# A Nanobody against a PilN Domain-Containing Protein, Variant by Variant

The target is the PilN domain-containing protein from Thermoclostridium stercorarium.

Target sequence: MKKKLSDEKYNEVRAVKAQLASITGKVSSKKAIINAIETQNVPASQILLTVQNALPSGCFLNSVNYNGKSVTIKGIAESSFIAVDYMANLGRLKIFDTVNYSLSIEESQSDVEFTLNYTLKSQGGAN

Starting nanobody, numbered sequentially along the chain: EVQLVESGGGLVQAGGSLRLSCVASGITIEDHMMAWYRQPPGNERDWVATIYEEVIVYADSVKGRFTVSRDNAKNTLYLQMNSLEPEDTATYYCWDRKYNIWGQGTLVTVSS

The two are predicted to dock like this:
């Protein structure tokens, strides 16, 4: 009976399990924010969790401001492409309307500063 | 053979419009992060706009005048350029991030 995986196969199983746990957490968080919008009860902690879970590698938040409708996200990305990846992740949530954005992607800066301004989408009908 | 081929450049008077096309062959560009760049004569290549999924971002100098779109059925990226100014004179390139490939460029000349 082969009772031990090789170190390589064991590490592969661990990596797959970690990836699966991360994906499951992100799906649960998305369902929670959608449900909060549908019930018109969106606490600041849910907004923060939602925007944090969308961060790609190399993208960092400086601040999140939320007033019950409007969300302003400020942060730094290690490249313009990472900042766009983050914006795409937020767009896939389908809970935001973009008001405007600012990306500081000029000159010899190694990092990109961003400011993203959103409003939560109206769910309509549910009321 | 993987290629991006830009077209639609030409001579236009200030205030005019042009639509550039970037046709991909040998690859499918659906949902790729792609960008438009431009290189003014004698200058470095400048970023113009990037598209990825539903996200489209523009350089400040072109916001409100230029529009990017993509037709996945035609495997083509577009740049609609309105209210052209002489400063928009450049060779325009499309770029696909996934394969890190550039087109050959198409020249746009805006006369006053």
């Amino acid at each position: 009976m082969k009772k031990k995986l090789s170190d390589e196969k064991y590490n592969e199983v661990r990596a797959v399990k970690a990836q699966l746990a991360s994906i499951t957490g992100k799906v649960s968080s998305k369902k929670a924010i959608i449900n909060a919008i549908e019930t018109q009860n969106v606490p600041a902690s849910q907004i923060l969790l939602t925007v944090q879970n969308a961060l790609p590698s190399g993208c960092f938040l400086n601040s999140v401001n939320y007033n019950g409708k409007s969300v302003t996200i400020k942060g730094i990305a290690e490249s313009s492409f990472i900042a766009v990846d983050y914006m795409a992740n937020l767009g896939r949530l389908k809970i935001f309307d973009t008001v405007n954005y600012s990306l500081s992607i000029e000159e010899s800066q190694s990092d990109v500063e961003f400011t993203l301004n959103y409003t939560l989408k109206s769910q309509g009908g549910a009321n | 053979e993987v290629q991006l081929v830009e077209s639609g450049g030409g001579l236009v008077q200030a205030g005019g419009s042009l639509r550039l096309s970037c046709v991909a062959s040998g690859i499918t560009i659906e949902d790729h992060m792609m960008a438009w760049y431009r290189q003014p004569p004698g200058n470095e290549r400048d970023w113009v706009a990037t598209i990825y999924e539903e996200v489209i971002v523009y350089a400040d100098s072109v916001k409100g005048r230029f529009t990017v779109s993509r037709d996945n059925a035609k495997n083509t990226l577009y740049l609609q350029m309105n209210s052209l100014e002489p400063e928009d004179t450049a060779t325009y390139y499309c770029w696909d991030r996934k394969y890190n490939i550039w087109g050959q460029g198409t020249l746009v000349t805006v006369s006053s």

The structures and binding effects below are all computed by a predictive model, not measured, and real binding may differ.

## 1. M33Q

The first substitution is M33Q, in CDR1 of the binder. In the starting design, Met33 makes nonpolar contact with Phe81 and Val84 on a target helix. Glutamine is similar in length but ends in a polar amide.

From what the model says, M33Q likely enhances binding, and by a large margin. Gln33 stays against Phe81 and Val84, and its side chain adds hydrogen bonds to the backbone of Phe81 and to target Asp85. The likely reason is that a polar tip suits the polar groups beside this greasy patch. M33Q is carried forward.

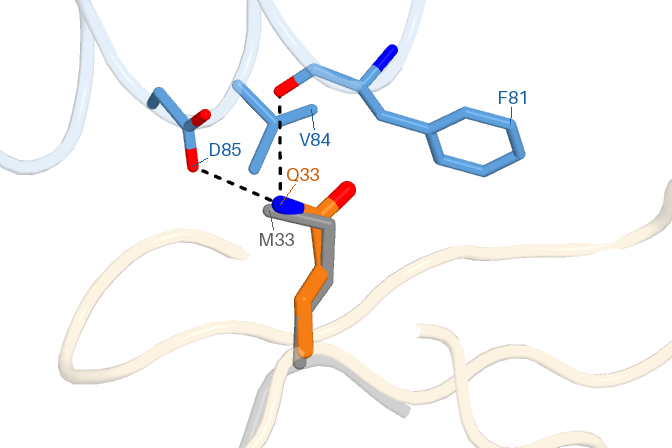
M33Q, with the old side chain in gray, the new one in orange and target residues Phe81, Val84 and Asp85 in blue. Only one of the repeated predictions is pictured each time, with dashes for its possible hydrogen bonds; the discussion ignores those that don't recur across predictions.

## 2. T50Q, I56R, K98E and Y99R

Four substitutions arrive together. In CDR2, Thr50 touches target Val84, while Ile56 only grazes target Tyr101. In CDR3, Lys98 and Tyr99 have no steady contact with the target.

What is modeled in this case is the full set of four, and it appears to enhance binding to the target by a plain margin. Gln50 now hydrogen-bonds to both the side chain and the backbone of Ser80, and lies against Ser80, Phe81 and Val84. Arg56 still only grazes Tyr101, and Glu98 and Arg99 remain without steady contacts. Nearby, binder Val57 gains contact with Val84. The longer, polar Gln50 is a plausible contributor, but the set doesn't isolate it. All four substitutions are carried forward.

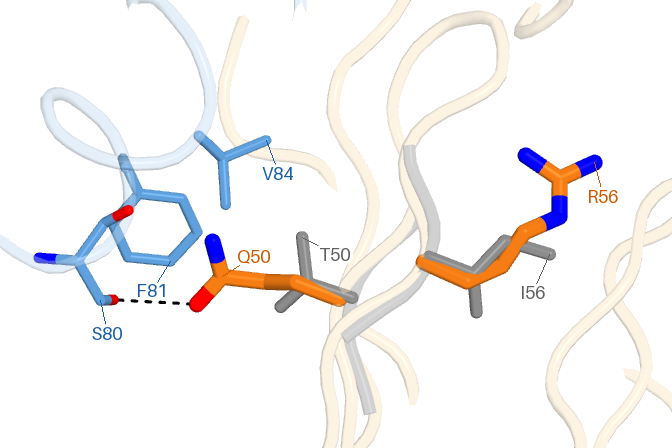
T50Q and I56R in CDR2, with target residues Ser80, Phe81 and Val84.

## 3. Q33M, Q50T, Y52K and R99Y

This variant returns three positions to their starting residues and adds Y52K. In the incumbent, Gln33 and Gln50 supply the hydrogen bonds just described, Tyr52 in CDR2 rests against target Val84 and Ala88, and Arg99 makes no steady contact.

For the Q33M, Q50T, Y52K and R99Y variant, the predicted binding affinity declines. Met33 and Thr50 keep nonpolar contacts but lose the hydrogen bonds to Phe81, Asp85 and Ser80. Lys52 forms a salt bridge with Asp85, as opposite charges should allow, yet this doesn't make up the difference. The lost polar contacts may explain the drop, though the substitutions can't be separated here. The incumbent stays as it was.

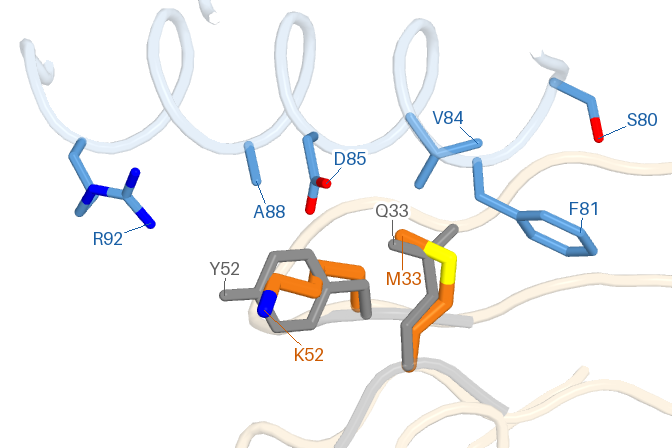
Q33M and Y52K, with target residues Ser80, Phe81, Val84, Asp85, Ala88 and Arg92.

## 4. W95F

Trp95 sits in CDR3 and lies against target Phe81. W95F replaces its large double ring with a smaller single one.

The predicted grip of the W95F variant on the target tightens by a plain margin. Phe95 keeps the same partner, Phe81, so the listed contacts don't explain the gain. One possibility is that the smaller aromatic ring fits with less crowding. W95F is carried forward.

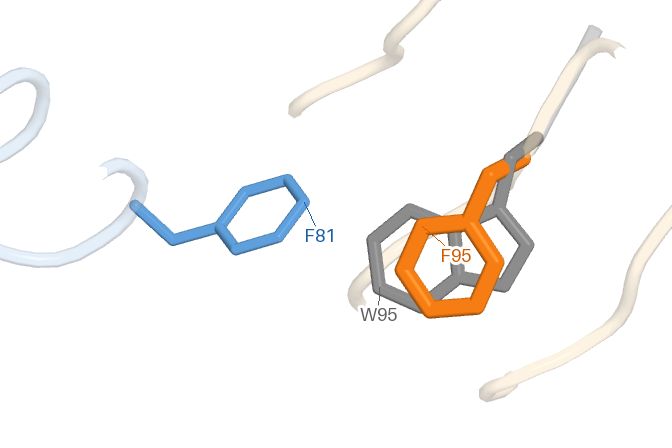
W95F in CDR3, with target residue Phe81.

## 5. Y52W

Tyr52, in CDR2, rests against target Val84 and Ala88. Y52W keeps an aromatic side chain there but makes it bulkier.

From what the model says, Y52W likely diminishes binding, and severely. Trp52 holds both old contacts and adds Met87, but its neighbors pay for it: binder Glu53 loses its salt bridge with target Arg92, and Gln50 and Val55 both lose contact with Val84. Val55 touches Tyr101 instead. The larger ring probably disturbs the residues around it. The incumbent is unchanged.

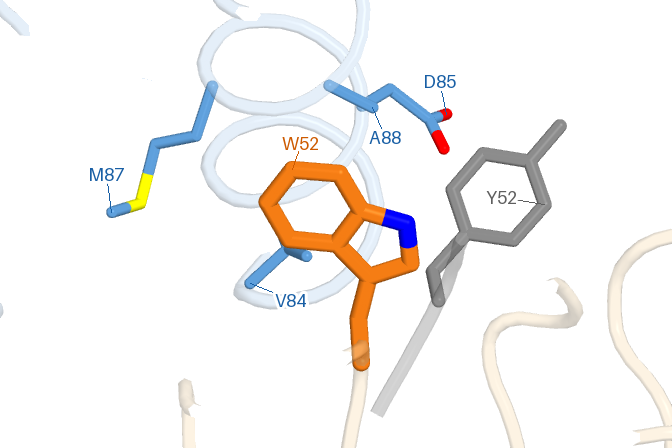
Y52W in CDR2, with target residues Val84, Asp85, Met87 and Ala88.

## 6. A35W

Ala35, in CDR1, is a small residue that touches target Phe81. A35W puts the largest natural side chain in its place.

What is modeled in this case is A35W, and it appears to impair binding to the target drastically. The model no longer places the complex with confidence, so no new contacts can be read. Sheer size is the likely problem, since alanine occupies little room. Ala35 stays in the incumbent.

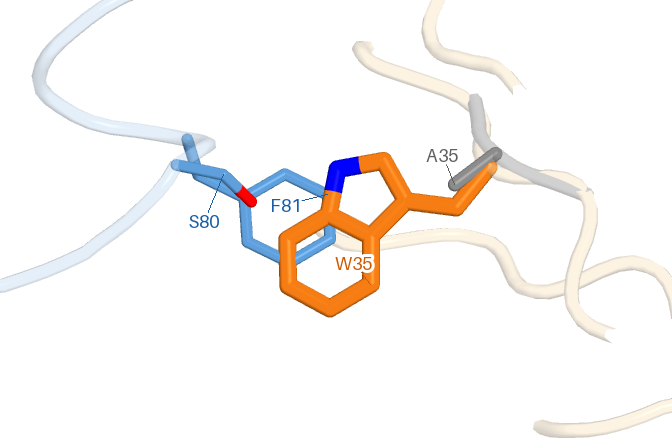
A35W laid onto the earlier design's pose, with target residues Ser80 and Phe81.

## 7. R97Y

Arg97, in CDR3, does two things: it lies against target Phe81 and forms a salt bridge with target Asp85. R97Y exchanges its positive charge for a neutral aromatic ring with a hydroxyl group.

For the R97Y variant, the predicted binding affinity holds about steady. Tyr97 keeps Phe81 and gains a hydrogen bond to Ser80, while the salt bridge disappears. Around it, Gln33 loses its hydrogen bond to Asp85, Ala35 and Gln50 lose contact with Phe81, and Tyr52 gains contact with Asp85. The new contacts may roughly offset the lost ones. With no clear gain, R97Y is not carried forward.

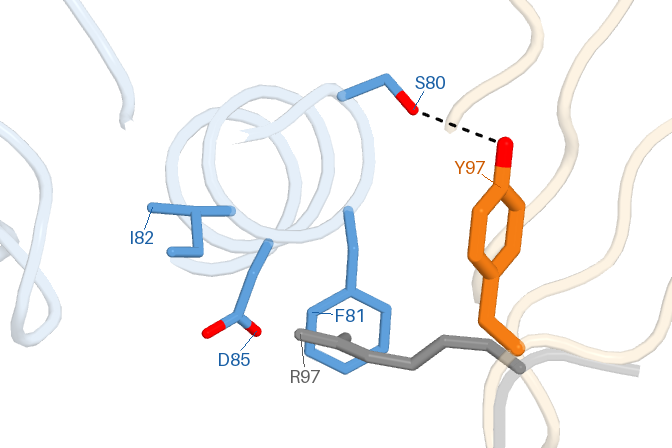
R97Y in CDR3, with target residues Ser80, Phe81, Ile82 and Asp85.

## 8. Y58P

Tyr58, at the end of CDR2, reaches the target through its backbone, which hydrogen-bonds to Tyr101 on a target strand. Y58P changes that backbone as well as the side chain.

The predicted grip of the Y58P variant on the target loosens. Pro58 has no steady contact with the target, Val57 loses Val84, and binder Lys63 no longer rests against Tyr101, although Val55 now does. Proline's ring limits backbone hydrogen bonding, which probably accounts for the missing link. The incumbent keeps Tyr58.

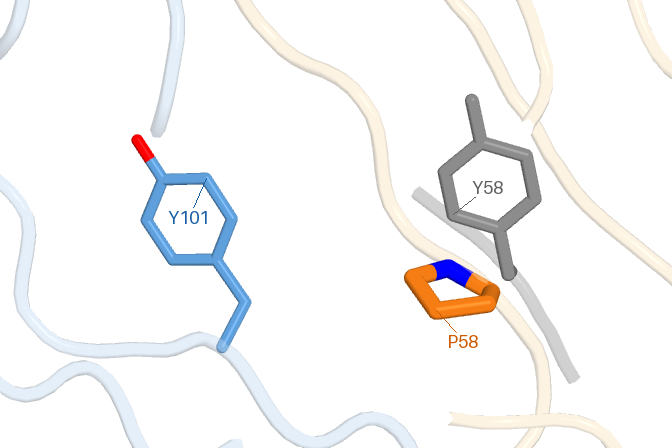
Y58P in CDR2, with target residue Tyr101.

## 9. R97L

R97L revisits Arg97, which contacts Phe81 and pairs with Asp85 in the incumbent. Leucine is nonpolar and can offer neither charge nor hydrogen bond from its side chain.

From what the model says, R97L likely has almost no effect on binding. Leu97 keeps Phe81, and neighboring Glu98 now touches it too. The salt bridge is gone, along with Gln33's hydrogen bond to Asp85, Ala35's contact with Phe81 and Gln50's nonpolar contact with Ser80. Continued contact with Phe81 may be what matters most at this position. The incumbent retains Arg97.

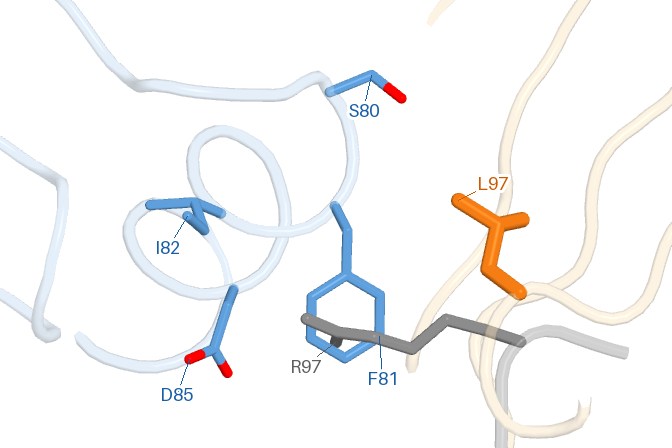
R97L in CDR3, with target residues Ser80, Phe81, Ile82 and Asp85.

## 10. Y52L, E53L, Y58G and F95L

Four substitutions come together. Tyr52 touches target Val84 and Ala88, Glu53 pairs with target Arg92, Tyr58 hydrogen-bonds to Tyr101 through its backbone, and Phe95 lies against Phe81.

What is modeled in this case is all four together, and they appear to impair binding to the target. Leu52 and Leu95 keep their predecessors' partners, and Gly58 keeps the backbone hydrogen bond. Leu53, however, merely grazes Arg92. An uncharged side chain cannot form that salt bridge, which may contribute to the decline, as may the loss of aromatic rings. The incumbent stands.

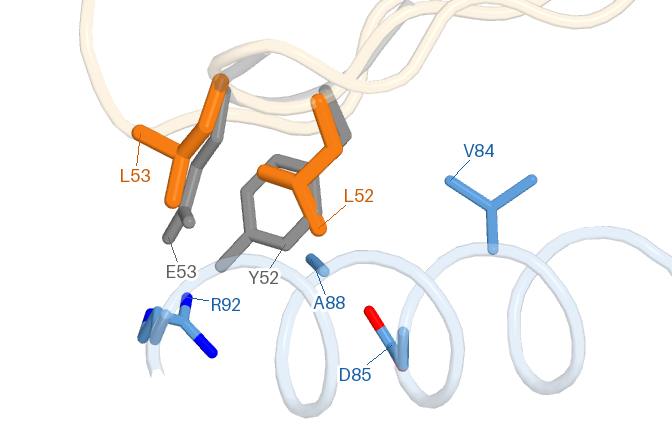
Y52L and E53L in CDR2, with target residues Val84, Asp85, Ala88 and Arg92.

## 11. A35H

A35H returns to the small CDR1 residue beside target Phe81, this time with a polar ring that is smaller than tryptophan's but still much larger than alanine's methyl group.

For the A35H variant, the predicted binding affinity declines sharply. The complex again has no reliable placement, so its contacts are unknown. As with tryptophan, added bulk is the simplest explanation. Ala35 remains.

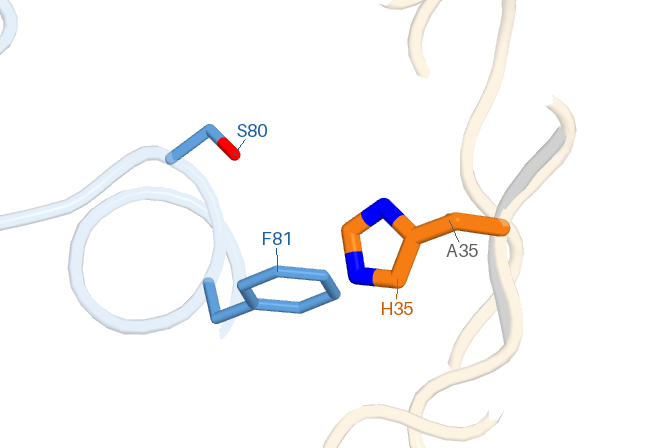
A35H laid onto the earlier design's pose, with target residues Ser80 and Phe81.

## 12. Q33M, Q50T, Y52K and F95W

This set restores the starting residues at positions 33, 50 and 95 and adds Y52K. The incumbent's Gln33 and Gln50 hydrogen-bond to the target helix, Tyr52 touches Val84 and Ala88, and Phe95 meets Phe81.

The predicted grip of this four-substitution variant on the target loosens greatly. Met33, Thr50 and Trp95 keep nonpolar contacts, and Lys52 pairs with Asp85 while touching Ala88 but not Val84. Ala35 loses Phe81. The glutamines' hydrogen bonds are gone, a likely part of the cost, though no single substitution can be blamed. None is carried forward.

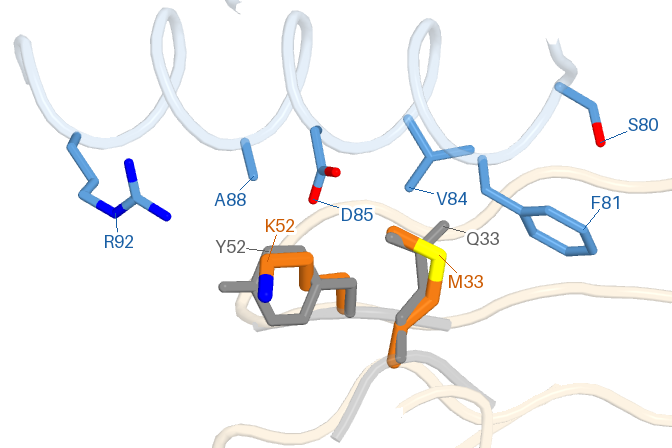
Q33M and Y52K, with target residues Ser80, Phe81, Val84, Asp85, Ala88 and Arg92.

## 13. Q33E, V55Q, R56G and F95T

Here Gln33 and Phe95 change alongside two CDR2 residues: Val55, which nestles against target Val84, Met87 and Ala88, and Arg56, which only grazes Tyr101.

From what the model says, the combination of Q33E, V55Q, R56G and F95T likely diminishes binding by a large margin. No dependable arrangement of the complex emerges, so contacts cannot be compared. Glutamate's negative charge near Asp85 and the loss of nonpolar surface at 55 and 95 are both plausible causes, but they can't be told apart. The incumbent is unchanged.

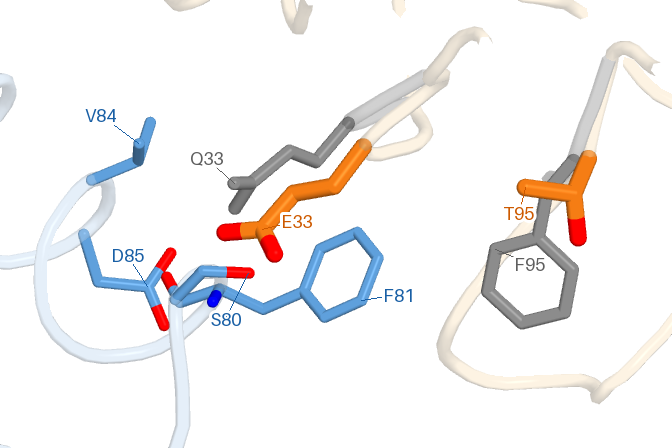
Q33E and F95T laid onto the earlier design's pose, with target residues Ser80, Phe81, Val84 and Asp85.

## 14. Q33M, Q50T, R56P and F95W

Three starting residues return again, now with R56P. The incumbent's Gln33 and Gln50 hold their hydrogen bonds, Arg56 barely meets Tyr101, and Phe95 lies on Phe81.

What is modeled in this case is the four together, and they appear to impair binding to the target severely. The binder shifts its position. Met33 now touches Val84, Asp85 and Ala88, Thr50 touches Val84, and Trp95 stays on Phe81. Pro56 gains a backbone hydrogen bond to Tyr101, but Ala35 loses Phe81 and Val55 loses Val84 and Ala88. The new bond evidently doesn't compensate, and the separate effects remain unresolved. The incumbent holds.

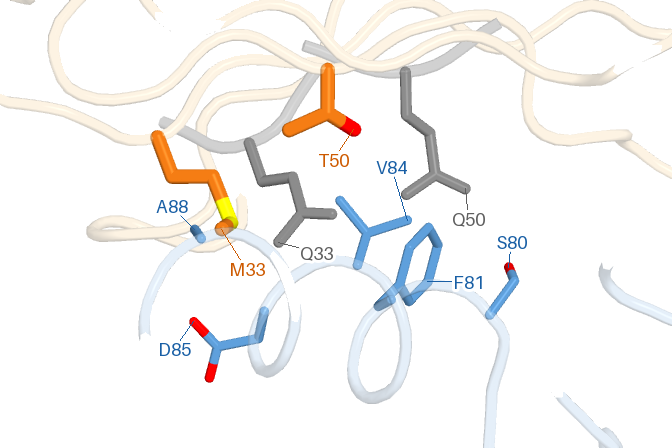
Q33M and Q50T, with target residues Ser80, Phe81, Val84, Asp85 and Ala88.

## 15. Q33P

Q33P alters only the CDR1 glutamine that hydrogen-bonds to Phe81's backbone and to Asp85 while lying against Phe81 and Val84.

For the Q33P variant, the predicted binding affinity declines. Pro33 touches only Phe81. Arg97 also loses its salt bridge with Asp85, while Tyr52 gains contact with that residue. Proline's side chain cannot make glutamine's hydrogen bonds, which probably explains part of the loss. Gln33 stays.

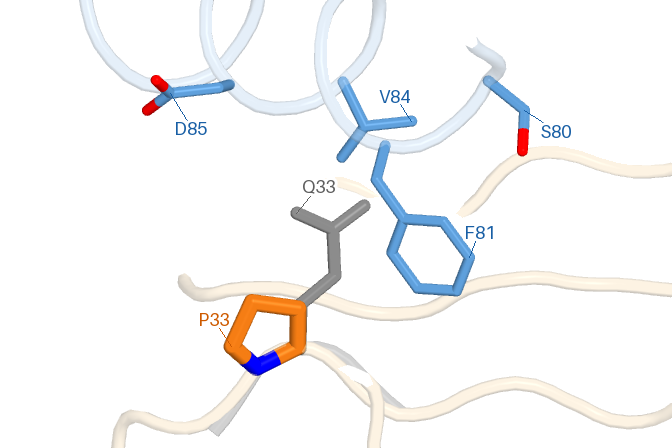
Q33P in CDR1, with target residues Ser80, Phe81, Val84 and Asp85.

## 16. Q33M

Q33M now appears alone, swapping the same hydrogen-bonding glutamine for the starting methionine while every other incumbent residue stays.

The predicted grip of the Q33M variant on the target loosens drastically, and the model cannot settle on a placement. Methionine lacks glutamine's hydrogen-bonding amide, a likely factor. Still, that doesn't explain why Met33 kept a readable pose when Thr50 accompanied it. The incumbent keeps Gln33.

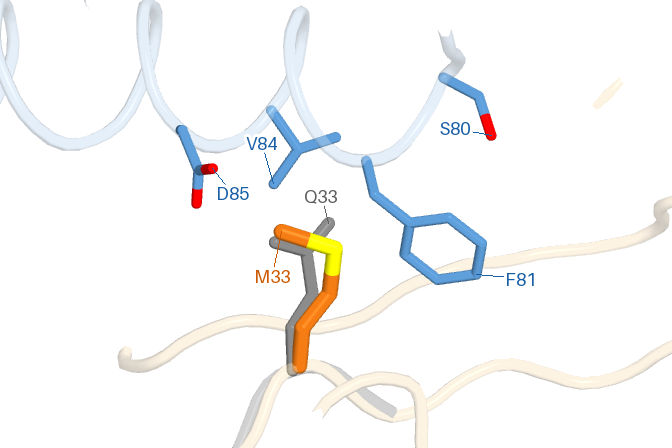
Q33M laid onto the earlier design's pose, with target residues Ser80, Phe81, Val84 and Asp85.

## 17. Q50R

Gln50, in CDR2, hydrogen-bonds to Ser80's side chain and backbone and lies against Ser80, Phe81 and Val84. Q50R substitutes a longer, positively charged side chain.

From what the model says, Q50R likely diminishes binding by a large margin. No trustworthy pose remains to show where Arg50 goes. Its extra length and charge may suit this partly nonpolar spot poorly. Gln50 stays.

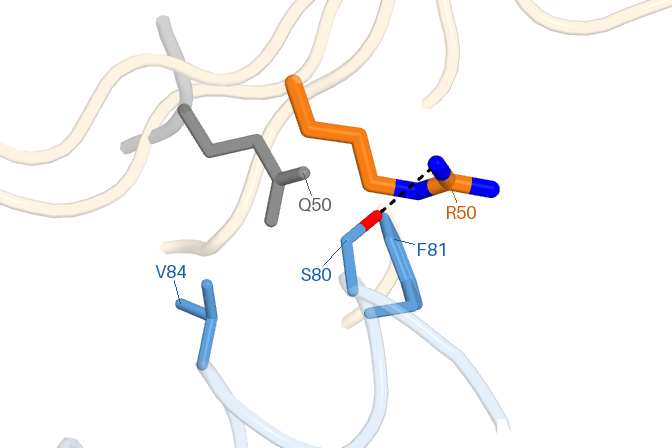
Q50R in CDR2, with target residues Ser80, Phe81 and Val84.

## The Best Predicted Design

The overall best is the incumbent that emerged with W95F. It combines M33Q, T50Q, I56R, K98E, Y99R and W95F, and is predicted to bind far better than the starting design.

Final sequence: EVQLVESGGGLVQAGGSLRLSCVASGITIEDHQMAWYRQPPGNERDWVAQIYEEVRVYADSVKGRFTVSRDNAKNTLYLQMNSLEPEDTATYYCFDRERNIWGQGTLVTVSS

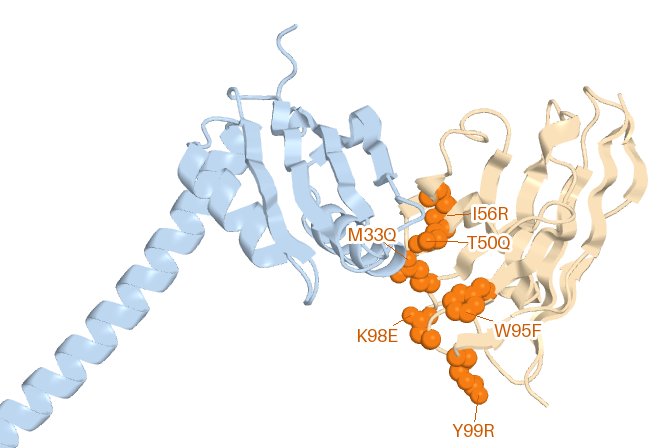
The whole final complex, with the target in pale blue, the binder in pale orange and the side chains that differ from the start as orange spheres.

## What This Target Wants from a Binder

The predictions favor a binder that covers the nonpolar helix surface around Phe81, Val84, Met87 and Ala88 while satisfying the polar groups at its edges. Position 33 favors glutamine, which combines nonpolar contact with hydrogen bonds; methionine and proline each fare worse alone. Position 50 also favors glutamine, beside Ser80. Arginine fails there, while threonine's return was only tested in combinations.

Position 35 needs to stay small, as both larger side chains cost the model its confident pose. Position 52 suits tyrosine better than tryptophan; lysine and leucine appeared only in losing sets. Position 95 favors phenylalanine over tryptophan against Phe81. Position 97 is more tolerant: arginine, tyrosine and leucine all keep contact with Phe81 and score similarly, so the salt bridge with Asp85 seems dispensable.

Along the edge, Glu53 pairs with Arg92, and the backbone at 58 reaches Tyr101, where proline is best avoided. Val55 and Val57 supply nonpolar contact, and Lys63 hydrogen-bonds to Tyr101's backbone, though none of these three was tested alone. One untested concern remains: binder Glu44 lies near target Glu107, and like charges repel.